# Mutating a minibinder against NuoE

The starting design is a 75-residue minibinder that has no reliably predicted position on its target, the bacterial NADH-quinone oxidoreductase subunit NuoE.

Starting design: GEIEINFILDKKGNYAILLQFRDGNEYFKFFFSPRDISKEEFERLRKMKDVEEAAKELLKLARKLGRYKMKRYAQ

Target: MAASVPTSYTDKVIVSDEVAEFSPEIIAEMNAHLEKYPPERKRSALIPLLLLVVQRERGWIDNAGVNFLAKYLDLEVTDVWETATFYSMFNLRPVGRHHIQICKTLSCKIMGEPEITGHICGKLGIHPGETTEDGKFTVSMVECLGSCGTAPMMQIGFDYHEDLTTEKLDKILESLK

Backbone model:
């Protein structure tokens, strides 16, 4: 089948004012991140707030999390989405309980990433970008900017797994509940 | 693969489009802001019933803006 844009359509208009809620402890953490930036550069706080707070606490960058940050920083919703979209580390869709991110940079590819990816996806029964039926695993290919000295590598959650072999992969996958 | 087109609109009338799709082993996303697309074009695309055609128009725009180099597949 020739590659063309496949047909599955979602029309999402953000008309709801739903705003995420966070504990006082998390709000204090947000304030600490924000204090590192002068007011004229408050948009720079978006990166740590999106990653280390919204994505960490909610699993992905959802509409309610975006609305919260827009309100919290006095920014437009579109500004927050622009930042969230620009960086590849942000999940803009729900992900499985264990999000496996495999480095696809050239150095990882040379060091054996295709074999690693094939092994994981074959074992899990999914393609990159997909989530297993039970919601346990999502596999993504990312532009990992890590060192060639640790390739092939992947990240699961916030844990790095380096110098991968199929034997290591099997042990890692078995350990994930 | 799968295509998702999200039309983002805030209370002040600021707008954006987020196009996401999978091509082979890669997942692509493109963000279109008012710098890239007029309000008139945003509303036209939002009202289009043919999702595949809307996606094709957005991909042509992404290519014109230098944000996407589509691979040609012998098919």
């Amino acid at each position: 089948m020739a590659a063309s844009v496949p047909t599955s359509y979602t029309d999402k208009v953000i008309v709801s004012d739903e705003v995420a809620e966070f504990s006082p402890e998390i709000i204090a953490e947000m304030n600490a991140h924000l204090e590192k930036y002068p007011p004229e550069r408050k948009r720079s706080a978006l990166i740590p707030l999106l990653l280390l707070v919204v994505q960490r606490e909610r699993g992905w960058i959802d509409n309610a999390g975006v609305n919260f940050l827009a309100k919290y920083l006095d920014l437009e919703v579109t500004d927050v989405w622009e930042t969230a979209t620009f960086y590849s580390m942000f999940n803009l869709r729900p992900v499985g309980r264990h999000h496996i991110q495999i480095c696809k940079t050239l150095s990882c590819k040379i060091m054996g990433e295709p074999e690693i990816t094939g092994h994981i996806c074959g074992k899990l029964g999914i393609h990159p970008g997909e989530t297993t039926e039970d919601g346990k695993f999502t596999v993504s290919m990312v532009e990992c900017l890590g060192s060639c000295g640790t390739a092939p590598m992947m990240q699961i959650g916030f844990d790095y797994h380096e110098d991968l072999t199929t034997e290591k992969l099997d042990k890692i996958l078995e350990s994930l509940k | 693969g799968e295509i998702e087109i999200n039309f983002i609109l805030d209370k002040k009338g600021n707008y954006a489009i987020l196009l996401q799709f999978r091509d082979g082993n890669e997942y692509f996303k493109f963000f279109f802001s008012p710098r890239d697309i007029s309000k008139e074009e945003f509303e036209r695309l939002r009202k289009m019933k043919d999702v595949e055609e809307a996606a094709k128009e957005l991909l042509k725009l992404a290519r014109k803006l230098g944000r996407y180099k589509m691979k040609r597949y012998a098919q």

All structures and binding changes here are computed predictions, and none has been checked by measurement. Each candidate adds mutations to the running best, initially the starting design, and is compared with it.

## N6E and K11R

What follows from an acid in the binder's first strand and arginine for a loop lysine?

The modelled interaction gets weaker, so the starting design stays. N6E adds negative charge and K11R keeps a positive one, but neither design is placed reliably enough for contacts to explain the result.

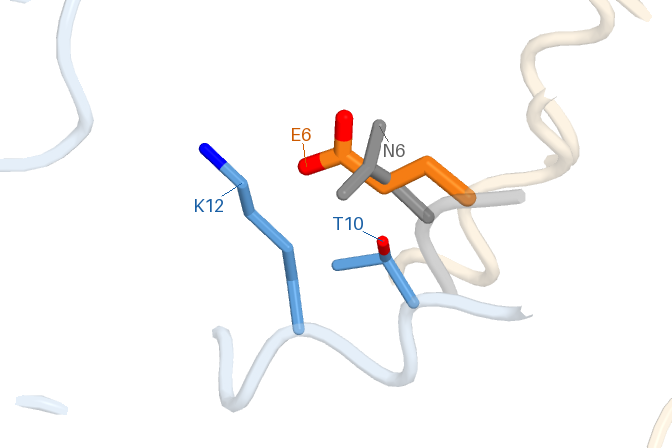
N6E near target T10 and K12, with the old side chain gray, the new one orange and target residues blue. The close-ups each come from a single predicted structure, whose polar contacts are dashed; the discussion ignores those that don't recur across predictions.

## A74L

Does a larger hydrophobic side chain near the binder's C terminus matter?

This candidate is superior by the score and becomes the running best. The binder now has a defined position on the target, yet loop residue L74 makes no consistent contact there, so the benefit may be indirect.

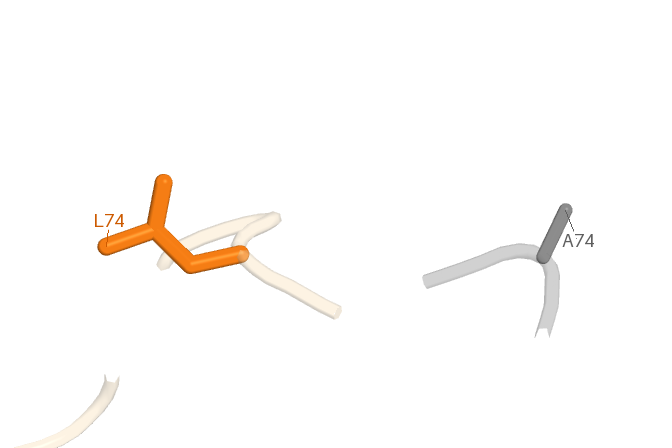
A74L, with the old binder laid onto the new pose and no target residue close enough to draw.

## Q20E

How does the binder fare when an amide in its second strand becomes an acid?

The mutation is predicted to destabilize the complex and is dropped. Binder Q20 rests against target R93. Glutamate might be expected to pair with that arginine, but the binder's placement becomes uncertain, and the old contact does not explain why.

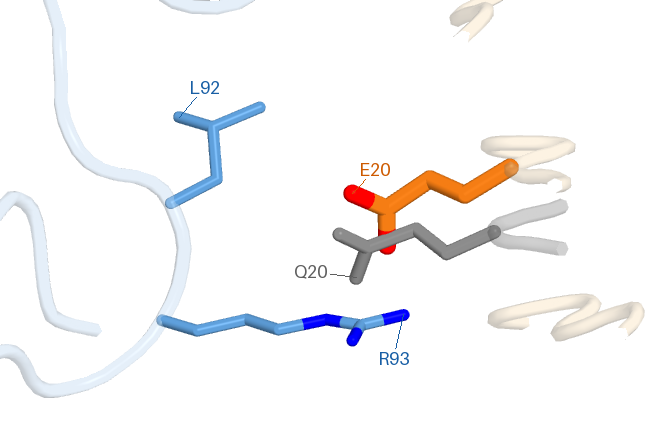
Q20E beside target L92 and R93.

## L18Y and R46P

What happens with tyrosine in the binder's second strand and proline in its first helix?

The pair is inferior by the score and is set aside. Binder L18 lies against target T85 and L92, and binder R46 against target V13; the candidate has no dependable pose. Tyrosine may be too bulky, or proline may disturb the helix.

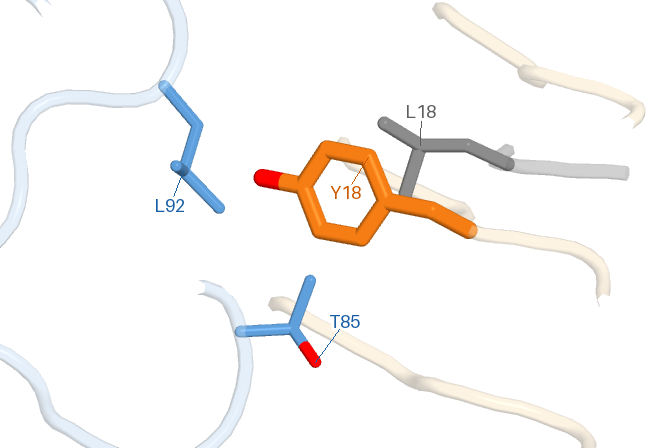
L18Y beside target T85 and L92.

## F7L and I8Q

What if neighboring first-strand residues become smaller and more polar, respectively?

The modelled interaction weakens, and neither mutation is kept. Binder F7 touches target D11 and forms backbone hydrogen bonds with target K12 and I14, while binder I8 packs against target I14 and W81. The candidate no longer docks clearly. Glutamine plausibly suits that hydrophobic patch poorly, though losing the phenyl ring could also contribute.

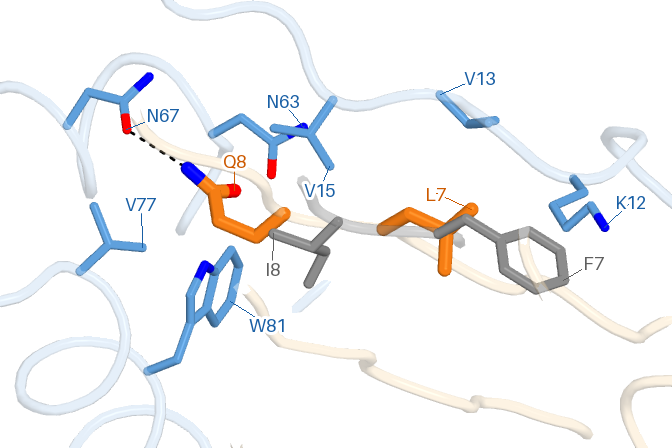
F7L and I8Q among target residues including K12, V13, V77 and W81.

## E4H and Q20R

Does shifting the binder's first two strands toward positive charge make a difference?

The candidate is about level by the score, so the running best stands. Binder E4 only grazes target T10 and R93, and H4 has no regular partner. Binder position 20 trades target R93 for packing and a hydrogen bond to the backbone of target L92. Elsewhere, binder K29 gains a hydrogen bond to target T85 while binder N14 loses one to target E76. These and other exchanges may cancel.

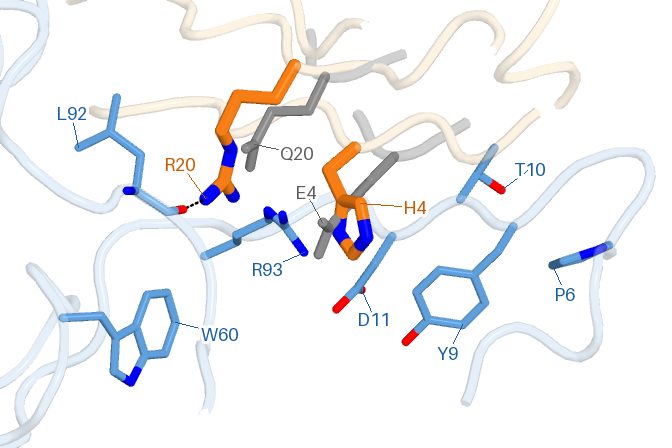
E4H and Q20R with target residues including T10, L92 and R93.

## K12Y

What comes of exchanging a binder loop lysine for an aromatic residue?

The exchange is predicted to destabilize the complex and is discarded. Binder K12 forms a salt bridge with target E76, which neutral tyrosine cannot reproduce. The pose becomes uncertain, suggesting that this charge pair helps locate the loop.

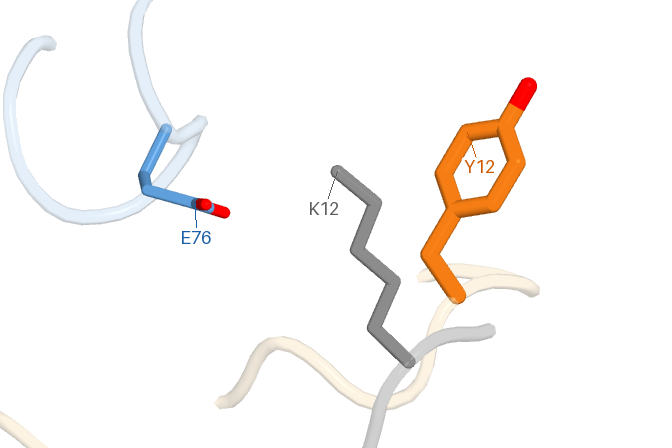
Binder K12Y beside target E76.

## L18P and E52D

How do proline in the second strand and a shorter acid in the second helix affect the binder?

The modelled interaction gets much weaker, and both are rejected. Binder L18 meets target T85 and L92, whereas binder E52 has no lasting contact at this stage. The candidate cannot be placed reliably. Proline is the likelier cause, since it lacks the backbone NH used in strand pairing, but its effect is not isolated.

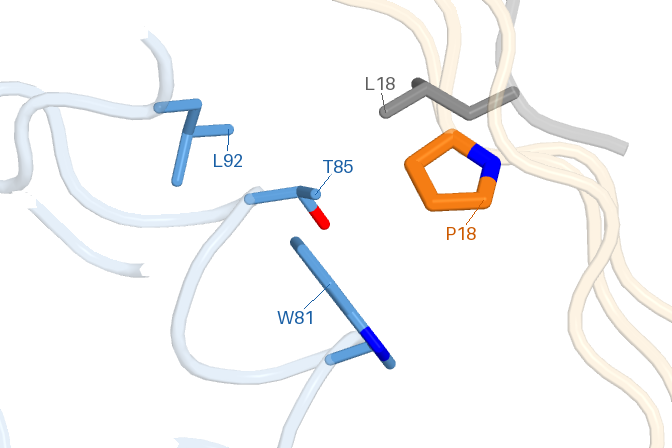
L18P near target W81, T85 and L92.

## E2G

What does removing a side chain at the start of the first strand do?

Predicted stability hardly changes, and E2 stays. It packs against target P6 and forms a salt bridge with target R93, while glycine only brushes target Y9 and R93. Binder F7 also loses its backbone bond to target K12. This salt bridge appears dispensable.

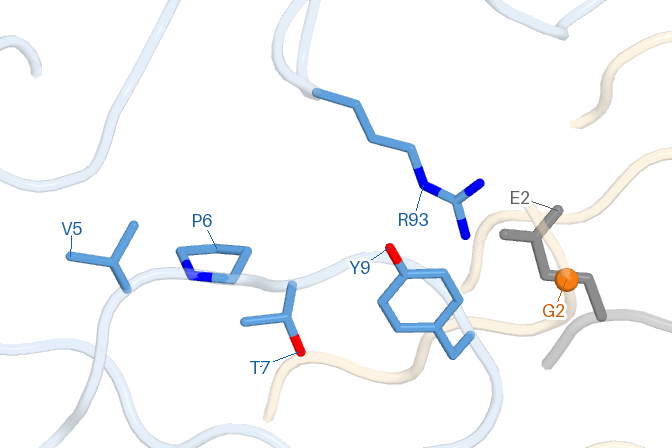
E2G near target residues including P6, Y9 and R93.

## L18I and K71Q

What if the second-strand leucine becomes its isomer and a loop lysine loses its charge?

Together they are predicted to stabilize the complex, giving a new running best. Binder I18 keeps target L92 and touches W81 in place of T85. Binder position 71 has no persistent contact before or after. Isoleucine's branching favors strands and may fit this hydrophobic patch better, although K71Q cannot be denied a share of the gain.

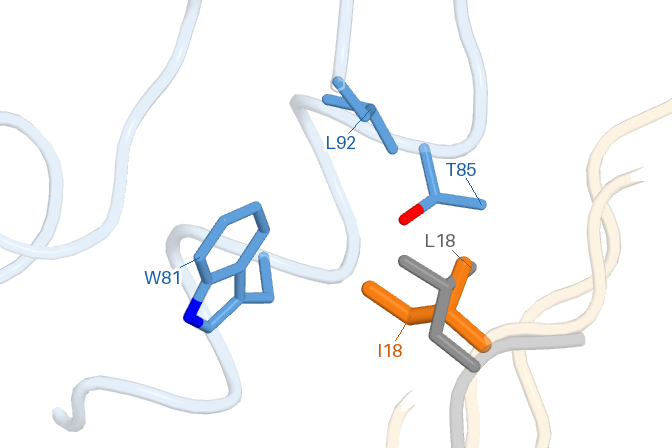
L18I with target W81, T85 and L92.

## A54K

How does lysine compare with alanine in the binder's second helix?

The modelled interaction gets much stronger, and A54K is carried forward. Alanine has no stable target contact, but the long, positive lysine forms a salt bridge with target D11. Binder G1 and I3 also gain backbone hydrogen bonds with target S8 and T10, respectively, and binder I5 now touches D11. The charge pair may hold the target strand where backbone pairing can extend.

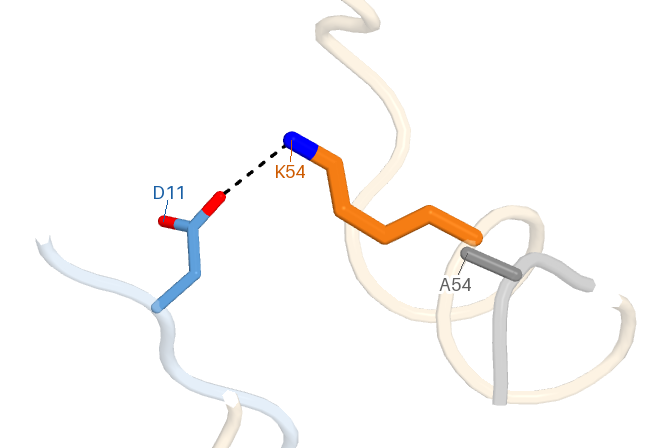
A54K beside target D11.

## I8K and A16E

What results when two nonpolar strand residues take on charges?

This candidate is far inferior by the score and is not kept. Binder I8 rests on target W81, and binder A16 skims target T78; with both charged, no clear pose remains. The cost of burying charge is a plausible cause. Both polar replacements of I8 accompany losses, though neither is tested alone.

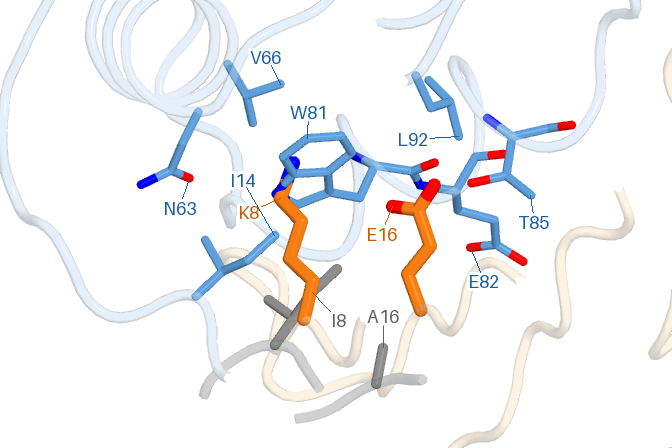
I8K and A16E laid onto the earlier design's pose, near target residues including I14, W81 and E82.

## R46L

What is the effect of leucine in place of this first-helix arginine?

The modelled interaction holds about steady, leaving R46 in place. Arginine packs against target V13, which leucine only just reaches. Its charge seems unnecessary, so the earlier loss with L18Y and R46P more likely reflects the residues introduced.

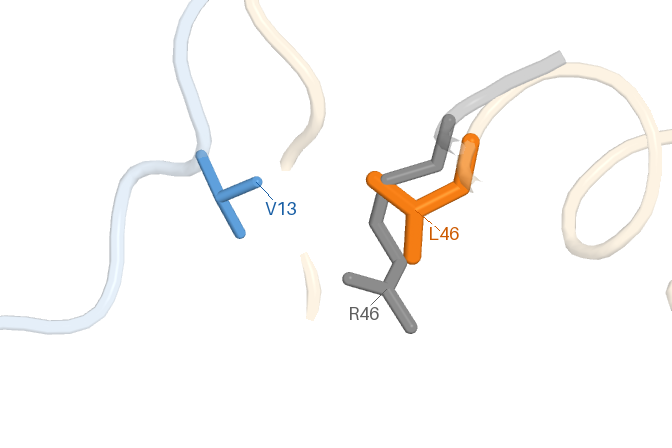
R46L beside target V13.

## R35K

Does it matter which positive residue occupies this binder loop position?

By the score the two are roughly tied, and R35 remains. Its salt bridge with target E82 disappears with the shorter lysine, as does the contact between binder Q20 and target R93. Neither appears to contribute much here.

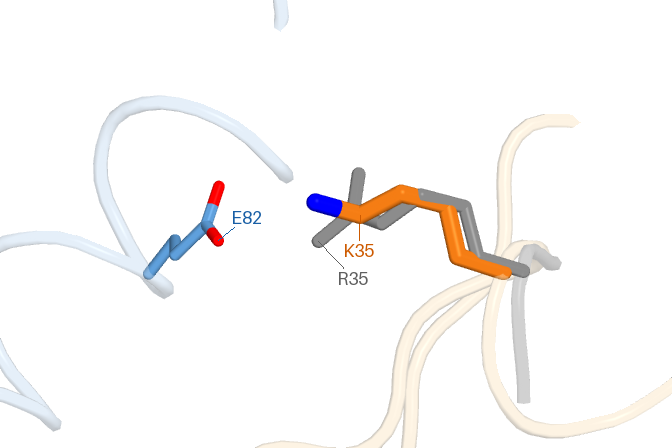
R35K beside target E82.

## F7W and N14I

How do a larger first-strand ring and a hydrophobic second-strand residue fare together?

They are predicted to destabilize the complex and are dropped. Binder W7 keeps the contacts of F7 and adds a hydrogen bond to target D11. Binder I14 packs against target E76 and T78 but cannot make asparagine's hydrogen bond to E76. Binder Q20 and R22 also lose packing with target R93 and H127, respectively. Depriving E76 of a polar partner may be costly, but so may tryptophan's bulk.

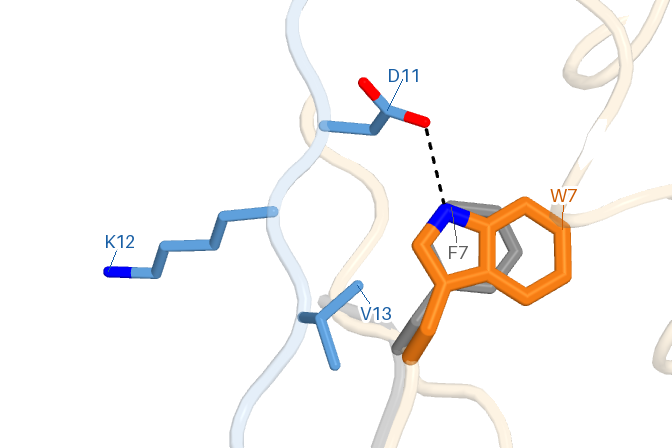
F7W with target D11, K12 and V13.

## R22Q

What happens when a second-strand arginine becomes neutral?

Predicted stability is about the same, so the running best is unchanged. Binder R22 lies against target H127 and E130 and forms a salt bridge with the latter, while glutamine holds neither. Water may compete for these charges, limiting the value of their pairing.

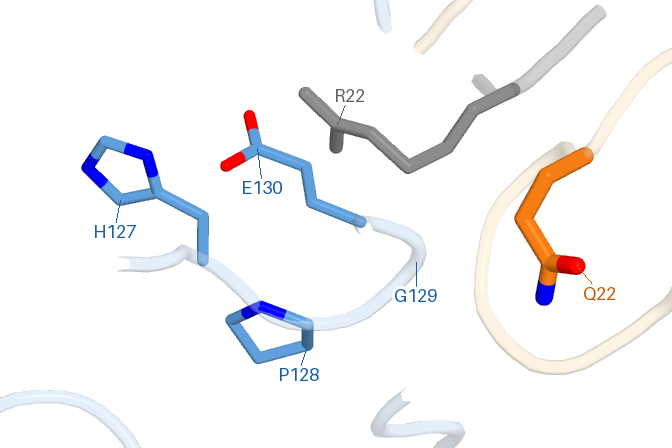
R22Q near target H127, P128, G129 and E130.

## L9M and F31Y

What do a flexible first-strand side chain and a third-strand hydroxyl bring?

The modelled interaction is essentially unchanged, and neither is adopted. Binder M9 retains the backbone bond to target I14 and adds packing with target V13. Binder Y31 keeps the ring's contacts with target W81, E82 and T85 and hydrogen-bonds to the backbone of T78. Binder R35 loses its salt bridge to target E82. Added contacts evidently need not improve a prediction.

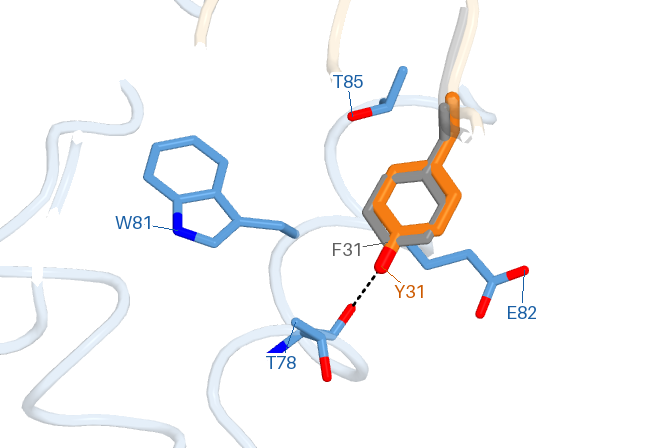
F31Y among target T78, W81, E82 and T85.

## I3Y

Does an aromatic ring early in the binder's first strand change the result?

The candidate is about equal by the score, so I3 stays. Both residues pack against target T7 and Y9 and form backbone bonds with target S8 and T10, although binder R22 loses contact with target H127. Backbone pairing probably matters more here than side-chain shape.

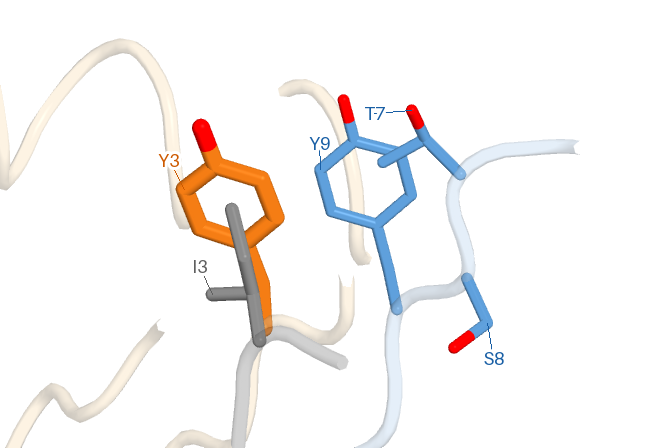
I3Y with target T7, S8 and Y9.

## The design with L18I, A54K, K71Q and A74L

The best design overall carries these four mutations. It is far superior to the start by the score, and its interface is predicted with confidence.

Final design: GEIEINFILDKKGNYAIILQFRDGNEYFKFFFSPRDISKEEFERLRKMKDVEEKAKELLKLARKLGRYKMQRYLQ

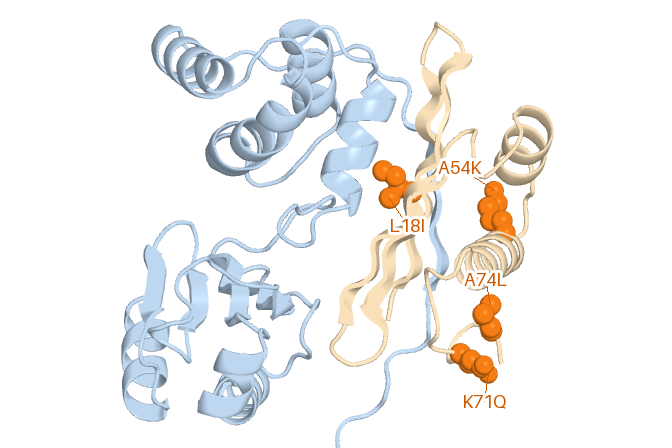
The whole final complex, with the target pale blue, the binder pale orange and side chains that differ from the start as orange spheres.

## What NuoE wants from a binder

The predictions favor a binder strand that pairs with the target's backbone: binder G1, I3, I5, F7 and L9 run along target S8, T10, K12 and I14. A long, positive side chain at binder position 54, reaching target D11, accompanies this extended pairing and gives the clearest single-mutation gain.

Around target W81, T85 and L92, they favor hydrophobic side chains: isoleucine at binder positions 8 and 18 and an aromatic ring at 31. Nearby, binder K29 hydrogen-bonds to the backbone of target A84, Y87 and F90, though it is never mutated. Target E76 appears to prefer a positive partner at binder position 12 and perhaps a hydrogen-bond donor at 14. Salt bridges from binder positions 2, 22 and 35 can each be lost with little predicted effect.

The predictions argue against glutamate at binder position 20 and tyrosine at 12. Less certainly, because the mutations come in pairs, they also disfavor polar or charged residues at 8 and tyrosine or proline at 18.